Target: 16S rRNA (guanine(966)-N(2))-methyltransferase RsmD, from bacteria.

Target sequence: MKILGGRYKGLTIDTSKNILYRPTQTRIRKSIFDILAPFTYSSVLDLYSGSGILGFESASRGAESITFVDNNSASIKMLNRNKTKFDSPEFFVIRKKVFSYLKGLNDNYDLIFADPPYDKLDYSLLINMCIEKLSKNGKLIVEMSNNKFSFKDSIERKYGDTKIVICNQK

Starting binder, a nanobody: QVQLQESGGGLVQAGGSLRLSCAVSGITISGRMMYWYRQAPGKQRELVAIIHVAGLTRYADSAKGRFTISRDNTKNTVYLQMDNLKPEDTAVYYCNARNNGDRYWGQGTQVTVSS

Predicted structure:
């Protein structure tokens, strides 16, 4: 997949061999970063990062630090390979369970992405924990299957079988 | 109120060592990213070192292999061990933290390395 905008526009990010994600992810990613414009987010947390495409897009758009959290060793290898394609900003690749990372966190992030791999996750718990870690004017963006889940005071955008849920700091 | 207080600067000969301290009050450093910056006369403030929540560290190219950032969570204090100092390391050194989107700075500590 290619970076869509910013300093590294056109840079190729290595992704999964699963072709089914590429067309949908590009459209969703474009929509996410249109919603985030003008991009003013300095610290970014990318949970369940996979290839890190959202974190790397944020880096291209001017984020100053990106933290990736994923428990999958193949994802960690891919993140470490992809981060070498950037001169800046600072990238931190953390192999850890997402809830364990969040429990130990006393810091704040301007922007948090979460794309958990399974629909069985307690999305309300995840969202509540992430909202507590947002800085002022920060945003949380959660990608999930297009299902009946809803969260109070959130905004939804639907893209076929996928939706994003957008939450602000309370 | 968040306050950061740097100390440990001074005059040292090239090749020498210094350990800077940053005492923090009003926030906990545990579970938080902490930063060291420096500013030489007539230059912009530049990043020197980062210590991440997870204990990972990052260094500017000019500091790699010579400087070590660390923390003591029980003292709520961040450190910068500076070894094999060079005249080009002469600067005011600042500790930095973020809290709820705002950046907080100490007043700085002067490091002067003589040739």
């Amino acid at each position: 997949m290619k970076i869509l905008g910013g300093r590294y526009k056109g840079l190729t990010i290595d992704t999964s061999k699963n072709i089914l994600y590429r067309p949908t992810q590009t459209r969703i990613r474009k929509s996410i970063f249109d919603i985030l414009a003008p991009f003013t987010y300095s610290s970014v947390l990318d949970l369940y990062s996979g290839s890190g495409i959202l974190g790397f897009e944020s880096a291209s758009r001017g984020a100053e630090s990106i933290t990736f959290v994923d428990n999958n060793s193949a994802s960690i290898k891919m993140l470490n390979r992809n981060k070498t394609k950037f001169d800046s900003p600072e990238f931190f690749v953390i192999r850890k369970k997402v809830f364990s990372y969040l429990k130990g966190l006393n810091d704040n992030y301007d922007l948090i992405f979460a794309d958990p791999p399974y629909d069985k996750l307690d999305y309300s718990l995840l969202i509540n924990m992430c909202i507590e870690k947002l800085s002022k004017n920060g945003k949380l963006i959660v990608e999930m299957s297009n299902n009946k889940f809803s969260f109070k005071d959130s905004i939804e955008r639907k893209y076929g079988d996928t939706k994003i849920v957008i939450c602000n700091q309370k | 109120q968040v306050q950061l207080q740097e100390s440990g600067g001074g005059l040292v000969q090239a090749g020498g060592s210094l350990r800077l301290s940053c005492a923090v009050s009003g926030i906990t450093i545990s579970g938080r990213m902490m930063y060291w910056y420096r500013q030489a006369p007539g230059k912009q403030r530049e990043l020197v070192a980062i210590i991440h929540v997870a204990g990972l560290t990052r260094y500017a190219d000019s500091a790699k292999g010579r400087f070590t950032i660390s923390r003591d969570n029980t003292k709520n204090t961040v450190y910068l061990q500076m070894d094999n100092l060079k005249p080009e390391d002469t600067a005011v050194y600042y500790c930095n933290a973020r809290n709820n989107g705002d950046r907080y700075w100490g007043q700085g500590t002067q490091v002067t390395v003589s040739s």

Nothing here was measured in a laboratory: the structures and the binding outcomes are all computational predictions.

Suppose someone swapped in H52K and D102E together. Would that be an upgrade for binding over the incumbent, the best design so far, which is for now the starting one?

Prediction: No, a large downgrade, so the incumbent stays. H52 sits in CDR2, where it hydrogen-bonds to the target's T67 and packs against T67, F92, I94 and Y101. D102, in CDR3, has no steady contact with the target. The model can't place this mutant with confidence, so there are no new contacts to read. A likely reason for the drop is that K52 brings a positive charge to a largely hydrophobic and aromatic patch, though the two changes were not tested apart.

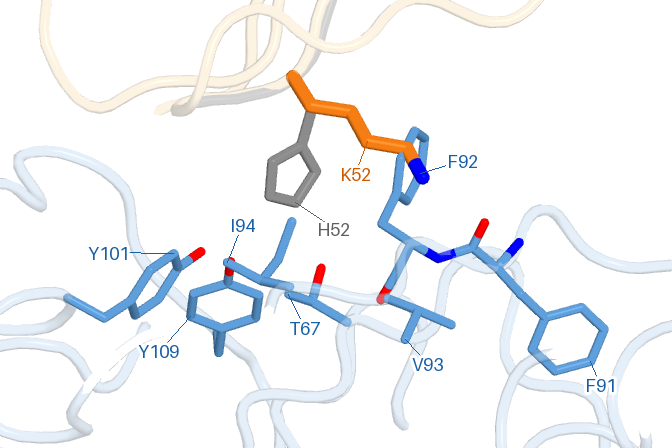
H52K laid onto the earlier design's pose, with the old side chain in gray, the new one in orange and target residues including T67, F92, I94 and Y101 in blue. The close-ups each come from a single predicted structure, whose polar contacts are dashed; the description keeps to bonds found in a majority of the models.

If you have time, could you check for me whether I50Y gives the target a stronger partner than the incumbent?

Prediction: No, a much weaker one, and the incumbent is kept. I50 is a CDR2 residue that packs on the target's E90 and F92, both on a strand. With Y50 the predicted complex is no longer confident, so its contacts can't be compared. This is a single change, so the loss belongs to it. Tyrosine is larger than isoleucine and carries a polar hydroxyl, and it may simply not fit the space that I50 fills.

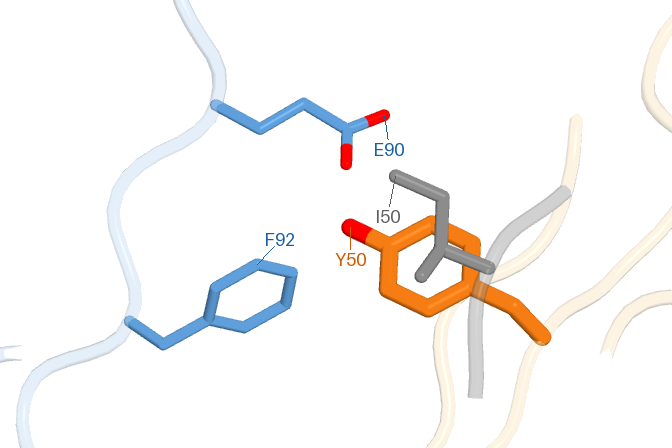
I50Y beside the target's E90 and F92.

True or false: M33R plus V53L would boost the binder's affinity for the target.

Prediction: False; affinity goes down, and the incumbent stands. M33, in CDR1, packs on the target's F92 and uses its backbone to hydrogen-bond with D107. V53, in CDR2, packs on L105. The model gives no reliable placement for the double mutant. R33 puts a charge where a hydrophobic side chain met an aromatic ring, which probably hurts, while V53L is the milder swap on paper. Without separate tests, the blame can't be divided.

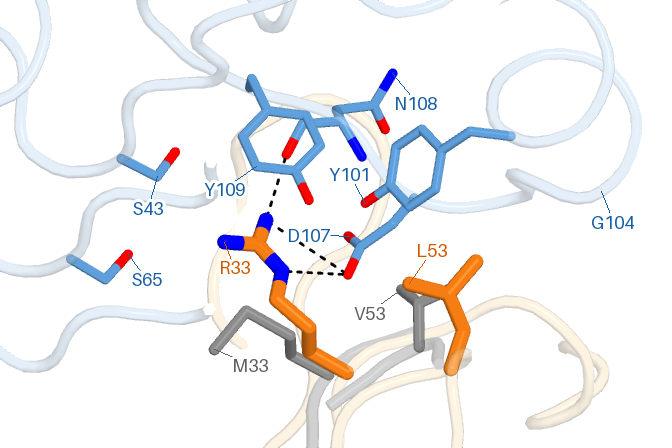
M33R and V53L, with target residues including Y101, G104, D107 and Y109.

Does the pair G31T and R58H strengthen the binding of the binder to the target?

Prediction: No, binding gets much weaker, and the incumbent is unchanged. G31, in CDR1, forms backbone-to-backbone hydrogen bonds with the target's N106 and D107. R58, at the far end of CDR2, packs on E90 and F92, and its side chain hydrogen-bonds to the backbone of F91, despite having the like-charged K83 nearby. No trustworthy pose comes out for the mutant. Histidine is shorter than arginine and often uncharged, so it may not replace what R58 does, but T31 could equally be at fault.

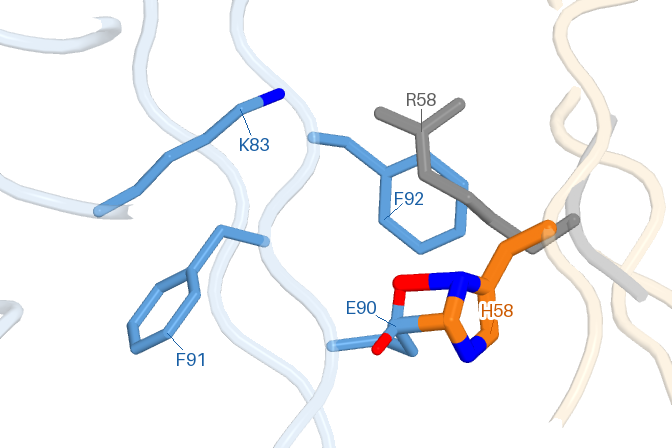
R58H near the target's K83, E90, F91 and F92.

What's the binding outcome of I50L together with A54F?

Prediction: No meaningful shift, so the incumbent remains. This time the pose is readable. L50 still packs on the target's F92 but loses E90. A54, which touches I94 in CDR2, becomes F54, which reaches K96, Y101 and G104 instead. Elsewhere, R32 loses its salt bridge with D107, H52 no longer packs on Y101, and R98 drops a hydrogen bond to S43. The likely reading is that the bulky ring's new contacts are offset by those losses.

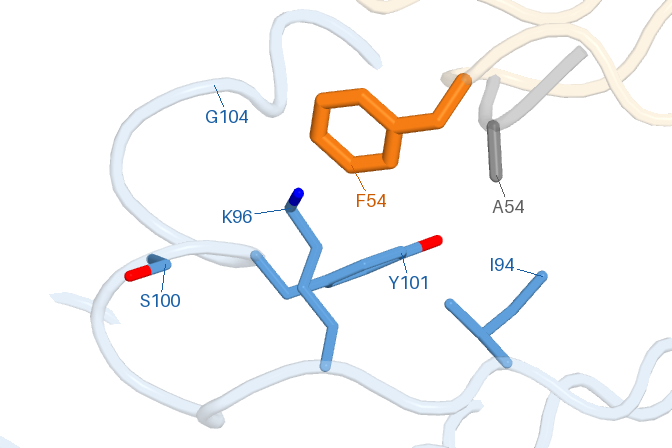
A54F among the target's I94, K96, Y101 and G104.

Is the combination of R32S and R98K an upgrade over the incumbent for binding?

Prediction: No, it's a steep downgrade, and the incumbent holds. R32, in CDR1, makes a salt bridge with the target's D107, packs on it, and hydrogen-bonds through its side chain to the backbone of N106. R98, in CDR3, pairs with D110 and hydrogen-bonds to S43. The mutant has no dependable predicted pose. Serine has no charge with which to answer D107, whereas K98 stays positive, so S32 is the more obvious suspect, though only a suspect.

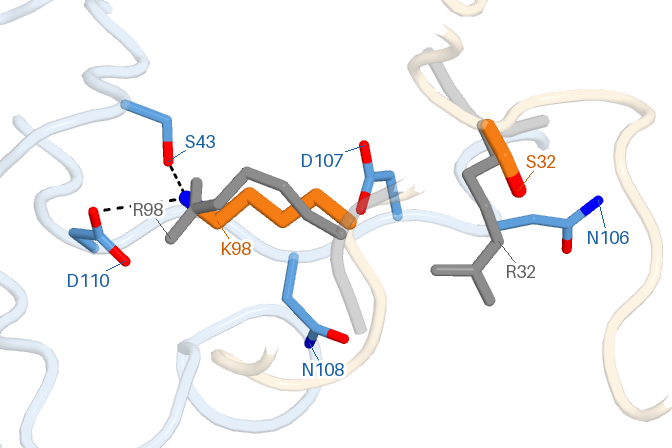
R32S and R98K, with the target's S43, N106, D107 and D110.

Suppose someone swapped in L56Y. Would that be an upgrade for binding?

Prediction: No, a downgrade, and the incumbent stays in place. L56 is in CDR2 and packs on the target's F92 and I94. Y56 keeps I94 but loses F92. The neighboring V53 picks up a contact with Y101, which evidently doesn't make up for it. The change stands alone, so the loss is its own. Tyrosine's bulkier, partly polar side chain seems to suit this hydrophobic spot less well than leucine.

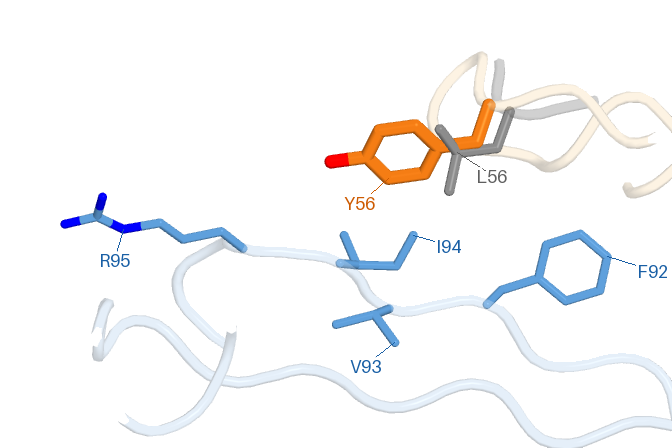
L56Y beside the target's F92, V93, I94 and R95.

If you have time, could you check for me whether G31S with R58K gives the target a stronger partner than the incumbent?

Prediction: No, a far weaker one; the incumbent is retained. G31 supplies the backbone hydrogen bonds to the target's N106 and D107, and R58 works against E90, F91 and F92. The mutant's pose is too uncertain to show what replaces them. K58 keeps the positive charge, so a loss of charge can't be the explanation. S31 adds a side chain where glycine has none, which may crowd the loop, but the pair was only tried together.

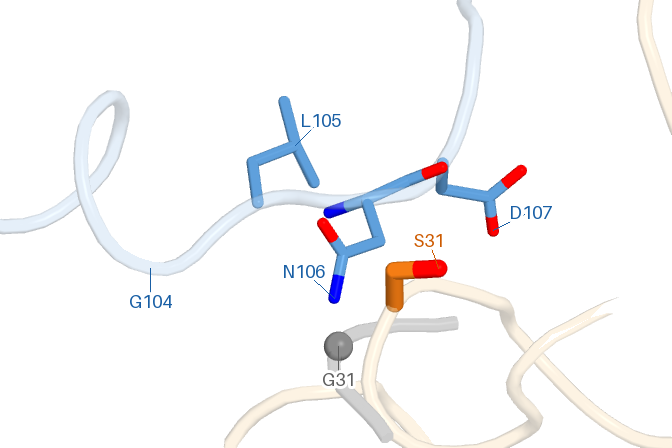
G31S laid onto the earlier design's pose, near the target's G104, L105, N106 and D107.

True or false: G31S plus R58S would boost the binder's affinity for the target.

Prediction: False; affinity goes down sharply, and the incumbent survives. The same two positions change, but residue 58 now becomes a short, uncharged serine. Again the model can't settle on a pose. S58 is probably too small to cover what R58 covers on the target's E90 and F92. Since S31 is also present, the result doesn't show how much of the drop comes from either change.

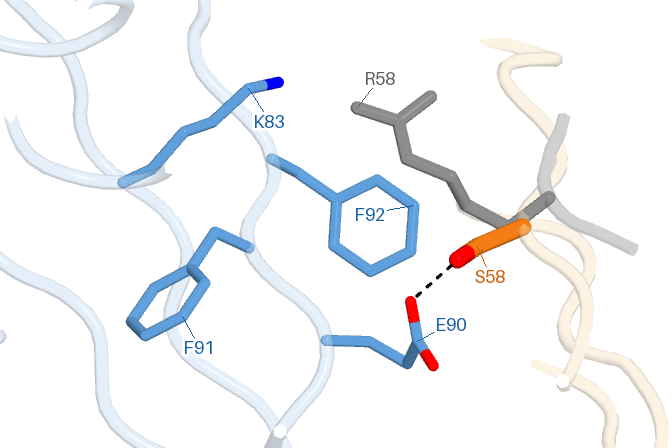
R58S near the target's K83, E90, F91 and F92.

Does T28S with D102W strengthen the binding of the binder to the target?

Prediction: No, binding gets weaker, and the incumbent is not replaced. T28, at the start of CDR1, packs on the target's N106. D102, in CDR3, has no steady partner. The mutant's placement is unconvincing, so neither new side chain can be judged by its contacts. W102 swaps a small acidic group for a very large aromatic one, which may disturb its surroundings, but nothing in the contacts confirms it.

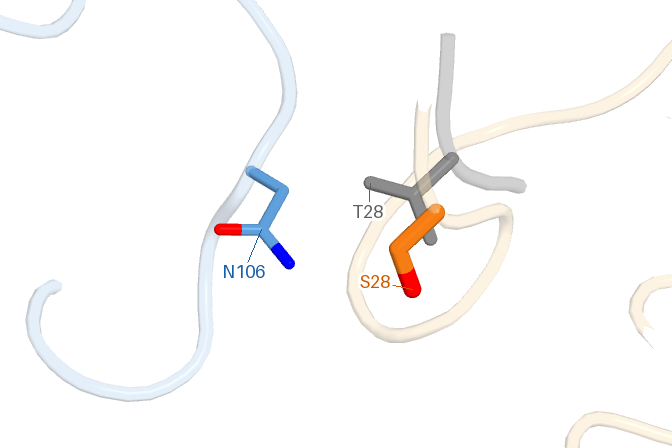
T28S beside the target's N106.

What's the binding outcome of S30L and R98P?

Prediction: A large reduction, so the incumbent carries on. S30, in CDR1, hydrogen-bonds to the target's N106 through its backbone. R98, in CDR3, forms a salt bridge with D110 and a hydrogen bond to S43. There is no confident complex to inspect afterwards. P98 has no charge to offer D110, a plausible cause of the drop, though L30 may contribute as well.

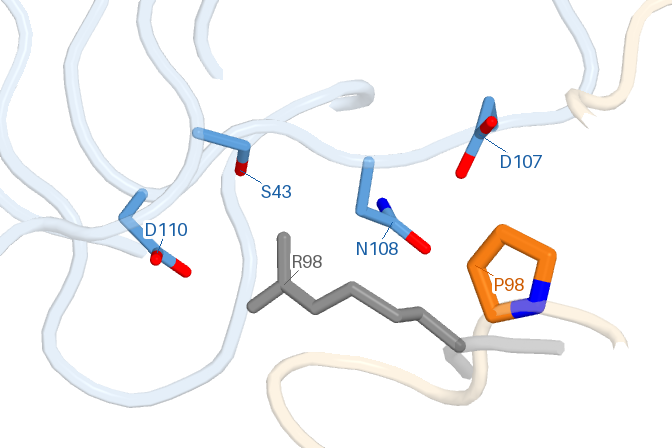
R98P near the target's S43, D107, N108 and D110.

Is A54V an upgrade over the incumbent for binding?

Prediction: Yes, it's an upgrade, and A54V becomes part of the incumbent. A54 packs only on the target's I94. V54 keeps that contact and adds Y101, while the adjacent V53 also comes to rest on Y101. This is a single change, so the gain is its own. Valine is slightly larger than alanine and just as hydrophobic, which probably lets it cover more of this patch.

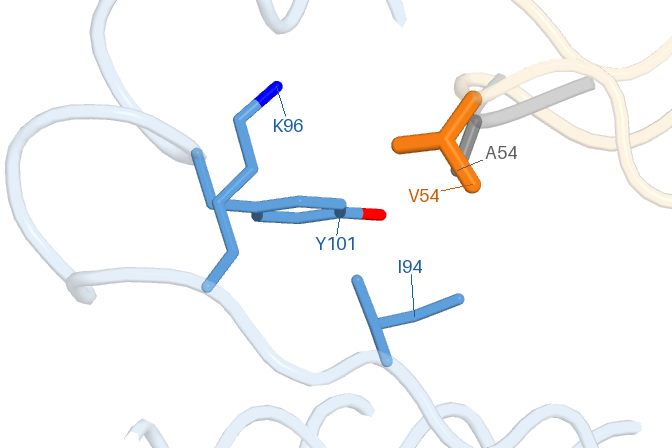
A54V beside the target's I94, K96 and Y101.

Suppose someone swapped in S30D and G31A. Would that be an upgrade for binding?

Prediction: Yes, an upgrade, and both changes join A54V in the incumbent. D30 keeps the backbone hydrogen bond to the target's N106 that S30 made. A31 keeps the backbone hydrogen bonds to N106 and D107, and also packs on N106. Alanine's small methyl group likely accounts for that extra touch. D30's side chain shows no new contact, so its share of the gain is unknown.

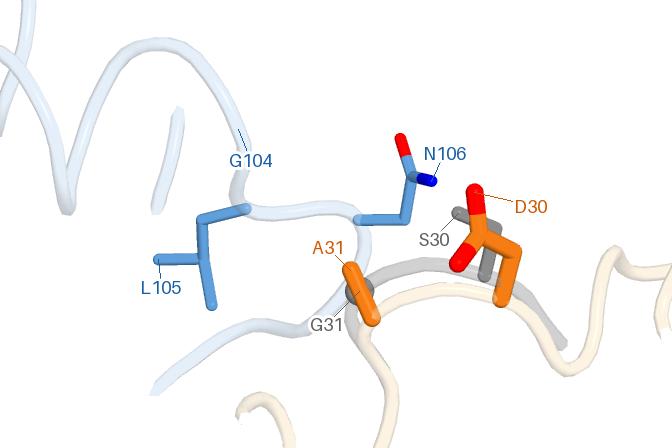
S30D and G31A near the target's G104, L105 and N106.

If you have time, could you check for me whether D30G with R58S gives the target a stronger partner than the incumbent?

Prediction: No, a much weaker one, and the incumbent is left as it was. G30 still makes the backbone hydrogen bond to the target's N106. In the incumbent, R58 also has a salt bridge with E90; S58 has only a hydrogen bond to E90, still packs on E90 and F92, and loses its bond to the backbone of F91. H52 gains packing on T67, but T28 loses N106, R98 loses S43, and N100 no longer packs on K136. The lost charge at 58 is a reasonable partial explanation, with D30G's part unresolved.

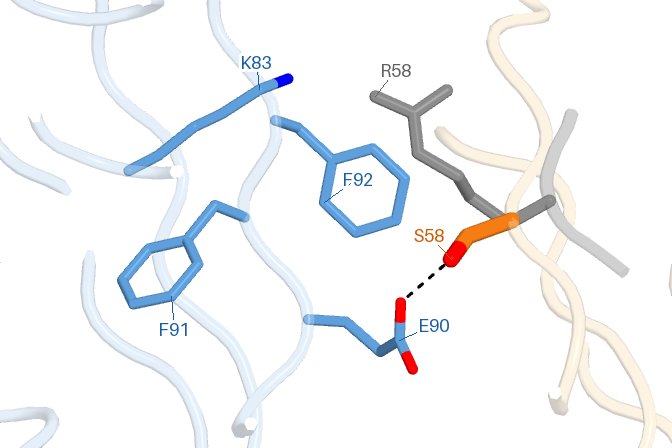
R58S near the target's K83, E90, F91 and F92.

True or false: V53Y plus R103S would boost the binder's affinity for the target.

Prediction: False; affinity falls a long way, and the incumbent keeps its place. V53 packs on the target's Y101 and L105 from CDR2, while R103, in CDR3, makes a salt bridge with E64. The mutant yields no pose worth interpreting. S103 can't form a salt bridge, which probably costs something, but the much larger Y53 may matter too.

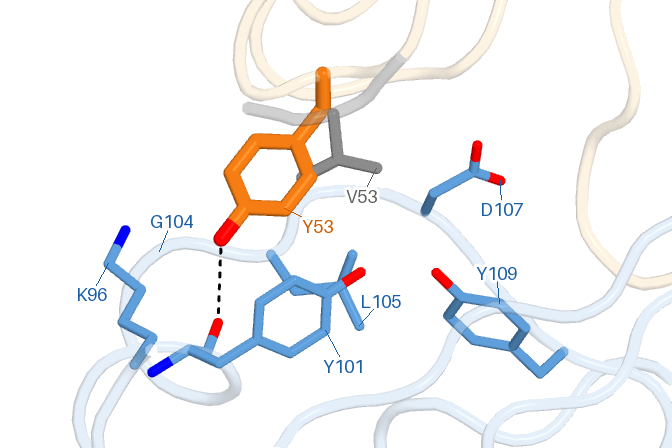
V53Y near target residues including K96, Y101, G104 and L105.

Does V53P with R58K strengthen the binding of the binder to the target?

Prediction: Yes, it strengthens binding, and both changes enter the incumbent. P53 still packs on the target's L105 but gives up Y101. K58 keeps the side-chain hydrogen bond to the backbone of F91 and the packing on F92, but loses its contacts with E90, salt bridge included. It remains close to the like-charged K83. On contacts alone this looks like a step back, so they don't explain the gain, and neither change can claim it.

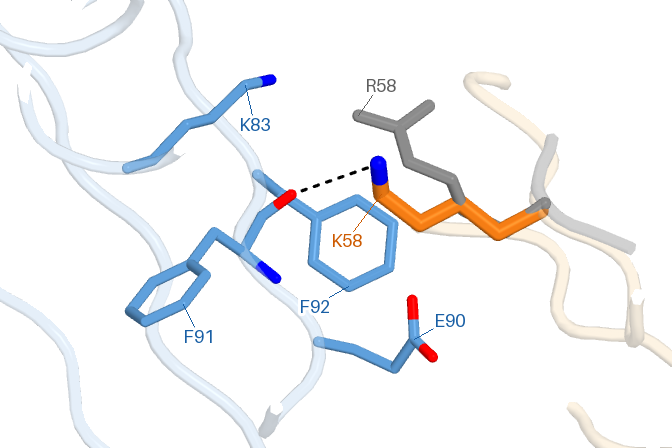
R58K near the target's K83, E90, F91 and F92.

What's the binding outcome of R32K and H52R?

Prediction: A large reduction, and the incumbent is untouched. R32 has its salt bridge with the target's D107 and its hydrogen bond to the backbone of N106; H52 has T67, F92, I94 and Y101. The pose is lost to uncertainty. K32 keeps its charge, so the likelier problem is R52, which brings a positive charge to a mostly hydrophobic patch. That remains a guess, since the two changes came together.

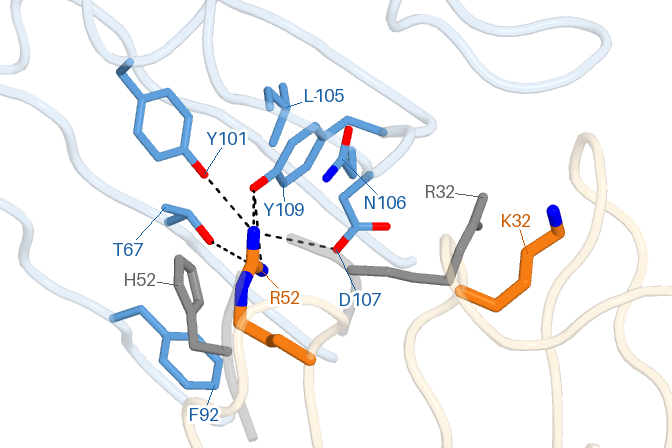
R32K and H52R, with target residues including T67, F92, Y101, N106 and D107.

The overall best is therefore the design carrying S30D, G31A, V53P, A54V and R58K, predicted to bind far better than the starting one.

Final binder: QVQLQESGGGLVQAGGSLRLSCAVSGITIDARMMYWYRQAPGKQRELVAIIHPVGLTKYADSAKGRFTISRDNTKNTVYLQMDNLKPEDTAVYYCNARNNGDRYWGQGTQVTVSS

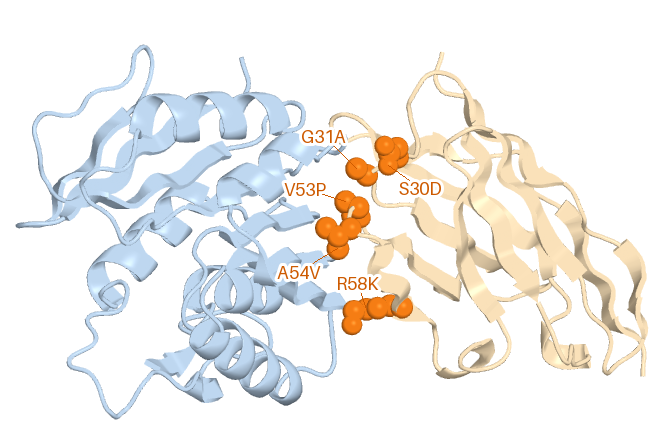
The whole final complex, target in pale blue and binder in pale orange, with the side chains that differ from the start as orange spheres.

What does this target want from a binder? The predictions favor a hydrophobic CDR2 set against the strand residues F92 and I94 and nearby Y101. Position 54 gives the clearest lesson: a modest hydrophobic side chain, valine, does better than alanine, while phenylalanine, tried alongside I50L, brings no gain. Positions 50 and 56 favor isoleucine and leucine, and tyrosine hurts at both. Position 52 favors histidine; lysine and arginine both accompany large losses, though always with a second change.

In CDR1, the target's N106 and D107 call for backbone hydrogen bonds and a positive charge. R32 is worth keeping, since both replacements fail in pairs. Alanine at 31 appears in a gain, while serine and threonine appear only in losses, all of them shared with changes at 58. Aspartate at 30 is favored only as part of its pair.

At 58, a long, positively charged side chain looks best, but with doubt: lysine fails beside S31 and succeeds beside P53. Serine does badly both times, and histidine once, always in company. Proline at 53 is likewise supported only as a partner to K58. In CDR3, R98 and R103 face the acidic D110 and E64, so keeping both arginines is the safer choice, although neither was tested alone.